Target, an RRM domain-containing protein from Phytophthora: MLSTHVSVIGLHWKTDETRLREVFANYGTLEEADLVTPEYSSMHLWASLVYSTFDEALEATSEMNGQELDGRLLRVSIVDPPMEDDPAAN

Starting design, a 90-residue minibinder: SSKEKREAEYMAFMKRETAVTNLEQIKRMLKKEGKFTPEKEKKIEEMKKLVEKVKPKNLDKVVILLFEAIDNPDLFDEVYKEFKEIIKNQ

Modelled complex:
């Protein structure tokens, strides 16, 4: 299955959703962009992006993995998280 | 449930990936400040191996703790000590 989900690890704490969208919209249409935070802290752990197509997700990953953003080295990869509405997700 | 188990496994996987990335970033920041030593390299490599031993309930705490050393490399020894305490007490 060709996933459209991209994870961005290594972000600086100053990198907010607006900045994230500005950078990653260069590679395609973002259906979602979220900063993942733990329940007891506002510090984000990684970012989760959803592109409209696999080719866009692949482009974003190819261009941004190993690049710096706001002084931090990013790890950007395609991921396949379990979907909340997937009845086959046993 | 089976869906909740898969979601928890995915979140733990992502948190461990984030912890490892944070450790790599700590090394990079120490080098940038001229504070990287063989002793710190050994401690970073030790922590990378121990990430797999961190129980899921402690992963958020570990990720956040490692961010502190990225933001302030002078805290490295305190962060290492606290990381080891988390492992010891779980």
């Amino acid at each position: 299955m060709l996933s459209t989900h991209v994870s961005v690890i290594g972000l600086h704490w100053k990198t907010d959703e607006t900045r994230l969208r500005e950078v990653f919209a260069n590679y395609g249409t973002l259906e979602e962009a979220d900063l993942v935070t733990p329940e007891y802290s506002s510090m984000h752990l990684w970012a989760s992006l959803v592109y409209s197509t696999f080719d866009e997700a692949l482009e974003a990953t190819s261009e941004m993995n190993g690049q710096e953003l706001d002084g931090r080295l990013l790890r950007v990869s395609i991921v396949d998280p379990p979907m909340e509405d997937d009845p086959a997700a046993n | 449930s089976s869906k909740e188990k898969r979601e928890a496994e995915y979140m733990a996987f992502m948190k461990r990936e984030t912890a490892v990335t944070n450790l790599e970033q700590i090394k990079r920041m120490l080098k940038k400040e001229g504070k990287f030593t063989p002793e710190k390299e050994k401690k970073i490599e030790e922590m990378k191996k121990l990430v797999e031993k961190v129980k899921p309930k402690n992963l958020d705490k570990v990720v956040i703790l490692l961010f502190e050393a990225i933001d302030n490399p002078d805290l490295f020894d305190e962060v290492y000590k606290e990381f080891k305490e988390i492992i010891k007490n779980q």

The binder's helix 1 runs from the target's C-terminal tail, past P81 and P82, and across a strand surface bearing I9, W46, L73 and R75. Helix 3 meets the target's Y40, M43, L45 and R72. All structures and binding effects here are computed, not measured. Each design edits the template, the best binder so far.

## Design 1: R28H

Under R28H, interaction with the target is predicted to be unaffected. On helix 1, arginine forms a salt bridge with target E68 and a hydrogen bond to the target's G71 backbone. Histidine gives up both, but hydrogen-bonds to E68 and still touches target L73, which may compensate. The template stays.

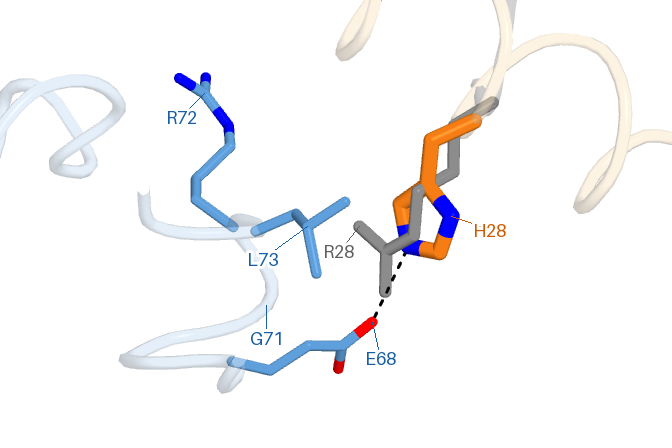
R28H beside target E68, G71 and L73, with the old side chain gray, the new one orange and target residues blue. Each close-up shows one of several predicted models, with close polar atoms joined by dashes; a bond that most other predictions lack is treated as absent in the text.

## Design 2: Y10L/K61M

The Y10L/K61M change greatly hurts predicted binding and is dropped. In the template, Y10 lies against target P81 and P82, and K61's backbone hydrogen-bonds to target Y40. The variant cannot be placed reliably. Aromatic rings stack well on prolines, so leucine may fit poorly, but either edit could be responsible.

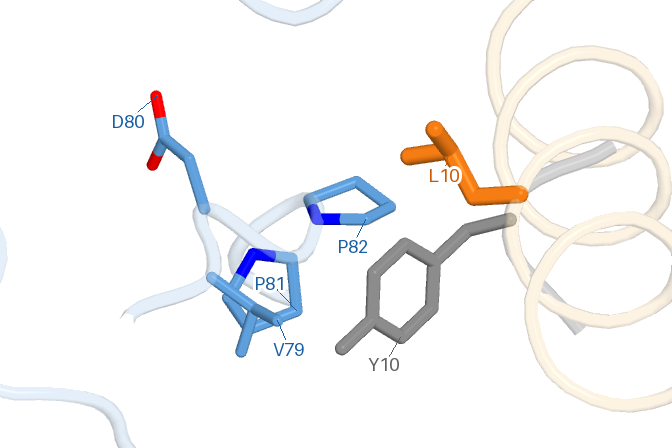
Y10L laid onto the template's pose, near target P81 and P82.

## Design 3: V63M/I64Y

Relative to the template, V63M/I64Y reduces predicted binding. On helix 3, methionine keeps valine's contact with target L45. Tyrosine reaches target P38, S41 and L45 but leaves Y40, while the binder's Q25 loses its hydrogen bond to target L73. The added bulk may shift the binder. Neither edit is kept.

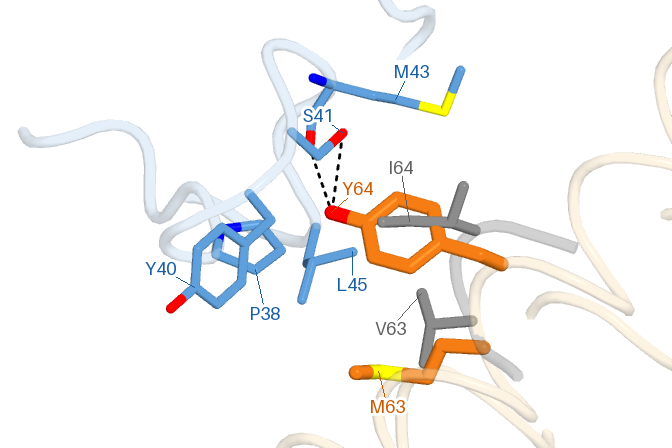
V63M/I64Y near target P38, Y40, M43 and L45.

## Design 4: E7A/I70Q

Modelled binding deteriorates sharply after E7A/I70Q, and both are discarded. The template's E7 rests against target P82, and I70 against target R72; the variant has no dependable placement. Shortening one side chain and making the other polar could weaken both contacts.

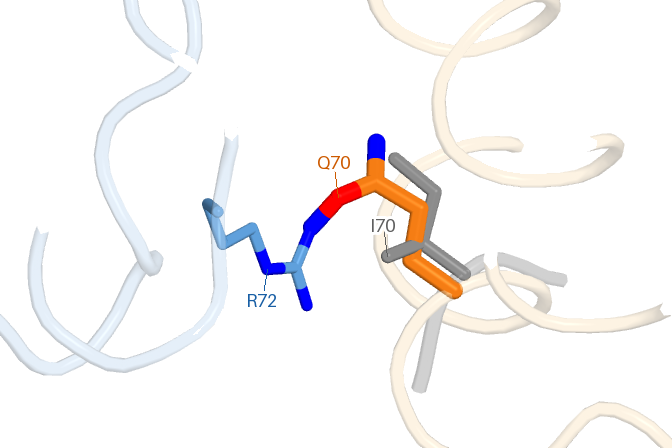
I70Q beside target R72.

## Design 5: E17A/F67M

Predicted binding after E17A/F67M is far worse than the template's, which stands. Alanine cannot make E17's salt bridge with target R75, and flexible methionine replaces the ring that meets target M43. With no trustworthy model of the complex, the cause stays open.

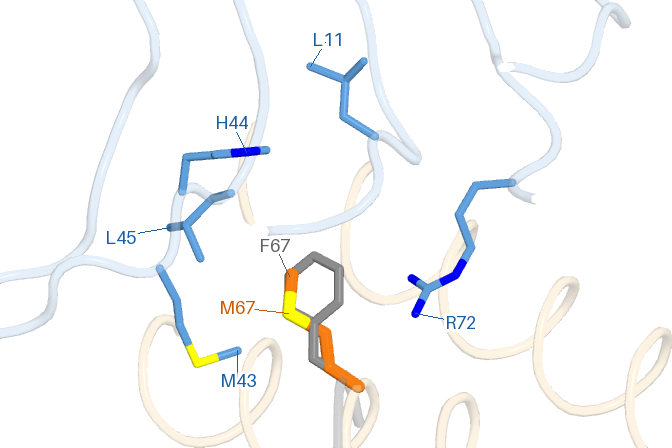
F67M near target M43, H44 and L45.

## Design 6: R28V/I70V

Under R28V/I70V, the predicted interaction is essentially unchanged, so the template stays. V70 touches target R72 as isoleucine does. V28 makes no lasting contact, giving up target E68, G71 and L73, which suggests that arginine contributes little overall here.

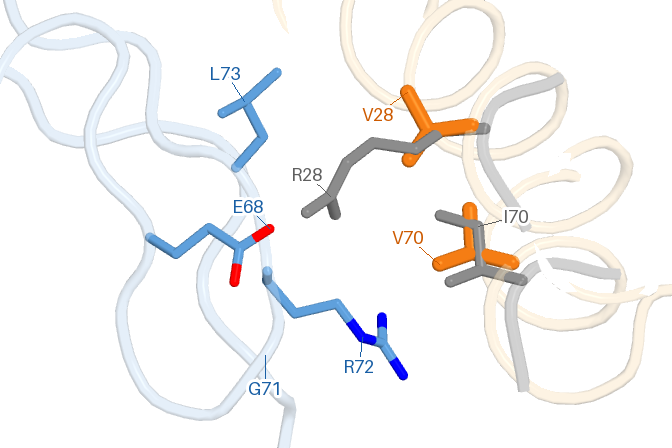
R28V/I70V near target E68, R72 and L73.

## Design 7: Q25N

The Q25N change helps predicted binding and becomes the template. Like glutamine, asparagine lies against target R72 and L73 and hydrogen-bonds to the L73 backbone. Elsewhere, binder M14 gains target S7, while binder R28 loses its bond to target G71. The shorter amide may make the same hydrogen bond with less flexibility to surrender.

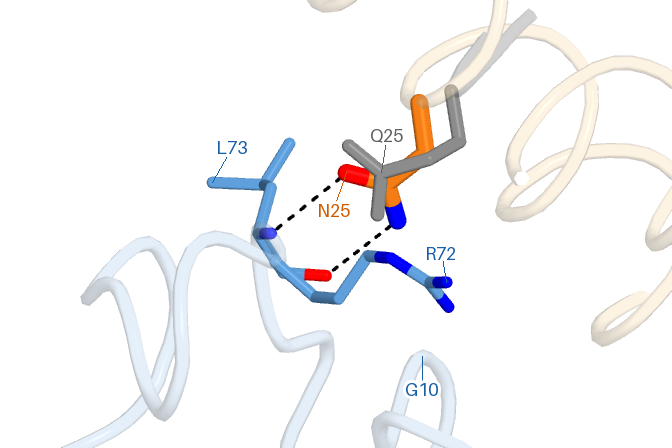
Q25N beside target G10, R72 and L73.

## Design 8: R28Y/I70V

R28Y/I70V improves predicted binding, and both edits carry forward. Tyrosine replaces the salt bridge to target E68 with a hydrogen bond and sits against E68 and L73, a patch suited to a ring with a polar tip. V70 retains target R72. Design 6 included I70V without a gain, which points toward tyrosine, though neither edit is tested alone.

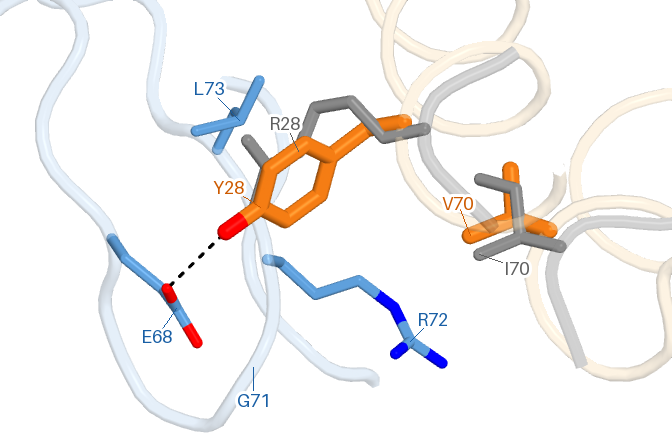
R28Y/I70V near target E68, R72 and L73.

## Design 9: K3R

Modelled binding remains comparable after K3R, and lysine stays. At the start of helix 1, either residue touches target E84, as expected of two long, positive side chains beside an acidic tail.

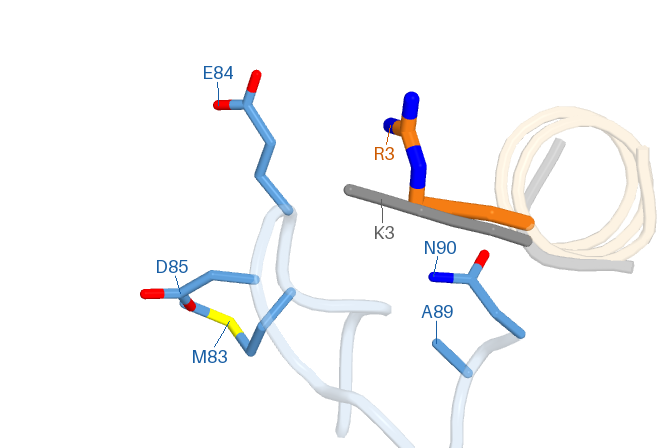
K3R near target E84 and D85.

## Design 10: Y10F/I64R

Predicted binding after Y10F/I64R is better than the template's, and the pair is adopted. Phenylalanine keeps target P81 and P82 and adds V79; losing the hydroxyl may suit this nonpolar patch. Position 64 moves from target M43 to Y40, and binder F67 gains target Y40 and L45 while leaving W13. Either edit could account for the gain.

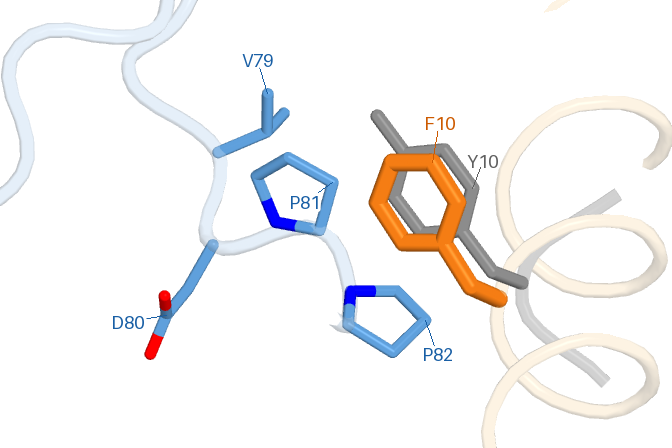
Y10F against target V79, P81 and P82.

## Design 11: M14I/F67A

Under M14I/F67A, the interaction is predicted to be unaffected, and the template stays. Isoleucine keeps target W46 but loses methionine's reach to S7 and I9. Alanine keeps target M43 but loses Y40, S41 and L45. Binder F10 picks up target W46, yet the contacts do not really explain why these losses are tolerated.

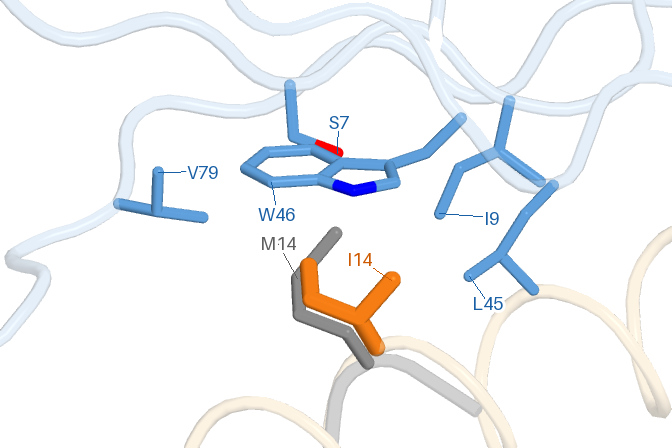
M14I near target S7, I9 and W46.

## Design 12: R64I/F67M

The R64I/F67M change hurts predicted binding and is not kept. Isoleucine still touches target Y40, but methionine loses the ring's contacts with target Y40 and S41, and binder T18 loses its hydrogen bond to the target's L45 backbone. Since alanine is tolerated at 67 in design 11, the missing ring alone is an unlikely explanation.

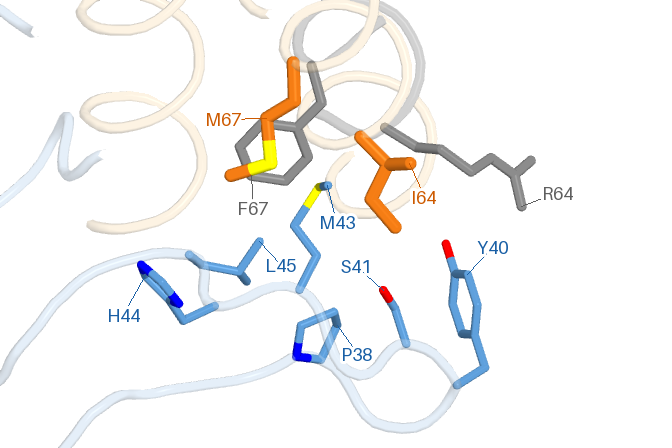
R64I/F67M near target Y40, S41, M43 and L45.

## Design 13: K15S/F67Y

Compared with the template, K15S/F67Y reduces predicted binding and is set aside. Position 15 only grazes the target, before and after. Tyrosine hydrogen-bonds to the target's W13 backbone and keeps M43, but leaves Y40, S41 and L45. Its hydroxyl may draw the ring into a poorer position, although K15S could also contribute.

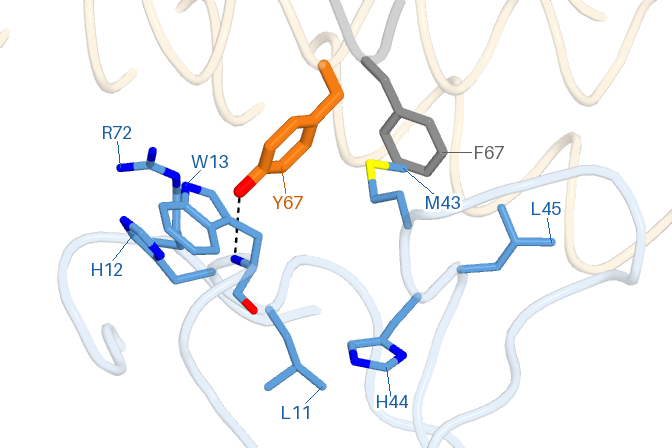
F67Y near target W13, M43 and L45.

## Design 14: E7Q/E17S

Modelled binding holds level after E7Q/E17S, leaving the template in place. Glutamine meets target P82 as glutamate does. Serine loses the salt bridge with target R75 and just brushes I9, so that bridge appears dispensable here, perhaps because water competes for surface charges.

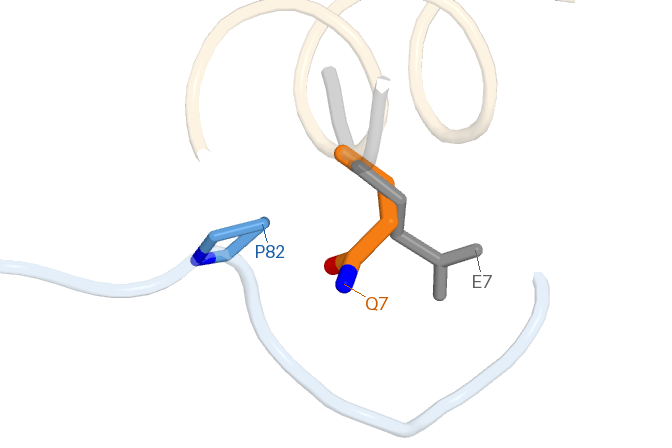
E7Q beside target P82.

## Design 15: E7D/R64V

Predicted binding after E7D/R64V is on par with the template's, and neither edit is kept. The shorter aspartate scarcely reaches target P82, while valine preserves the contact with target Y40. Arginine's charge therefore seems unnecessary at position 64.

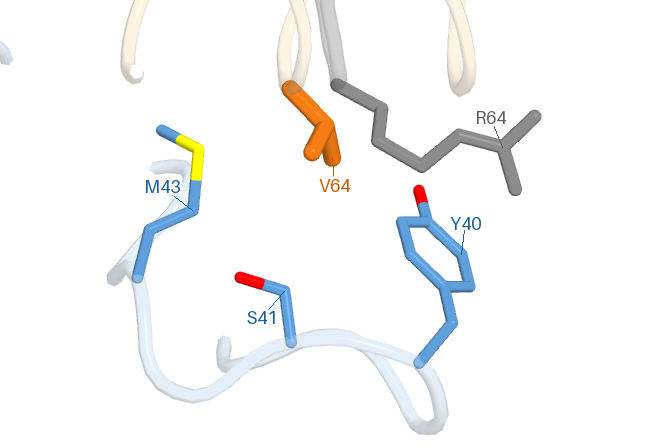
R64V near target Y40, S41 and M43.

## Design 16: F10W/D71E

Under F10W/D71E, the predicted interaction is about the same, so the template stays. Tryptophan covers target V79, P81 and P82 and adds D80, while glutamate keeps aspartate's salt bridge with target R72. Binder E7 loses target P82, and binder F67 loses Y40, possibly offsetting the larger ring's reach.

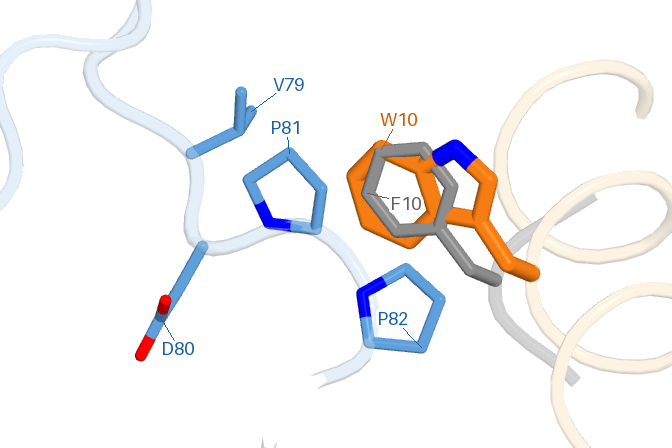
F10W against target V79, D80, P81 and P82.

## Design 17: E7M/V20I

The E7M/V20I change is neutral for predicted binding and is not adopted. Methionine takes over glutamate's contact with target P82, and isoleucine, like valine, only skims target R75. Extra nonpolar surface seems to offer little at these margins.

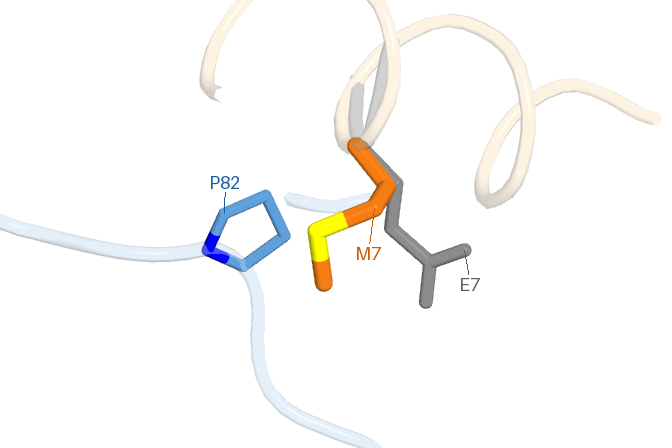
E7M beside target P82.

## Design 18: N25L/Y28R

N25L/Y28R greatly reduces predicted binding, and the template stands. No reliable arrangement of the complex emerges. Leucine's side chain cannot make asparagine's hydrogen bond to the target's L73 backbone, and arginine removes the ring lying against target E68 and L73. Earlier templates accommodate R28, so suspicion falls mainly on N25L, though it is not isolated.

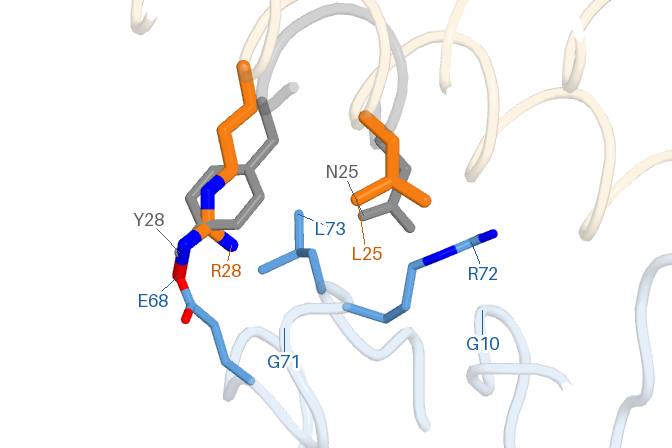
N25L/Y28R near target E68, R72 and L73.

## What the target favors

The best binder is design 10, carrying Y10F/Q25N/R28Y/I64R/I70V. Its predicted binding is far better than the starting design's, and its interface is modelled with confidence.

Final sequence: SSKEKREAEFMAFMKRETAVTNLENIKYMLKKEGKFTPEKEKKIEEMKKLVEKVKPKNLDKVVRLLFEAVDNPDLFDEVYKEFKEIIKNQ

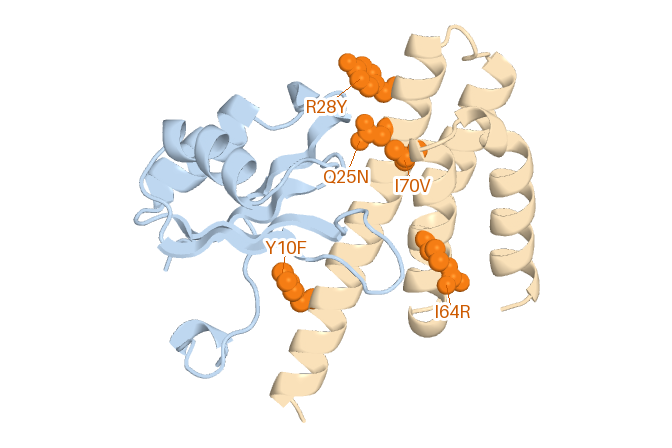
The final complex, with the target pale blue, the binder pale orange and side chains that differ from the start as orange spheres.

On helix 1, the predictions favor an aromatic ring at 10 over the target's V79, P81 and P82, a short amide at 25 bonding to its L73 backbone, and tyrosine at 28 beside its E68 and L73. Between them, binder M11, M14, T18 and T21 cover the target's I9 and W46 surface, though only M14 is varied. Helix 3 carries R64 or V64 against target Y40, F67 against the M43 loop, and a branched nonpolar residue at 70 and an acid at 71 against target R72. Positions 3, 7, 17 and 20 accept some substitutions without predicted gain.

The predictions argue against leucine at 10 or 25, added bulk at 63 and 64 together, methionine or tyrosine at 67, and glutamine at 70. Each of these warnings comes from paired edits, so the individual blame remains an inference.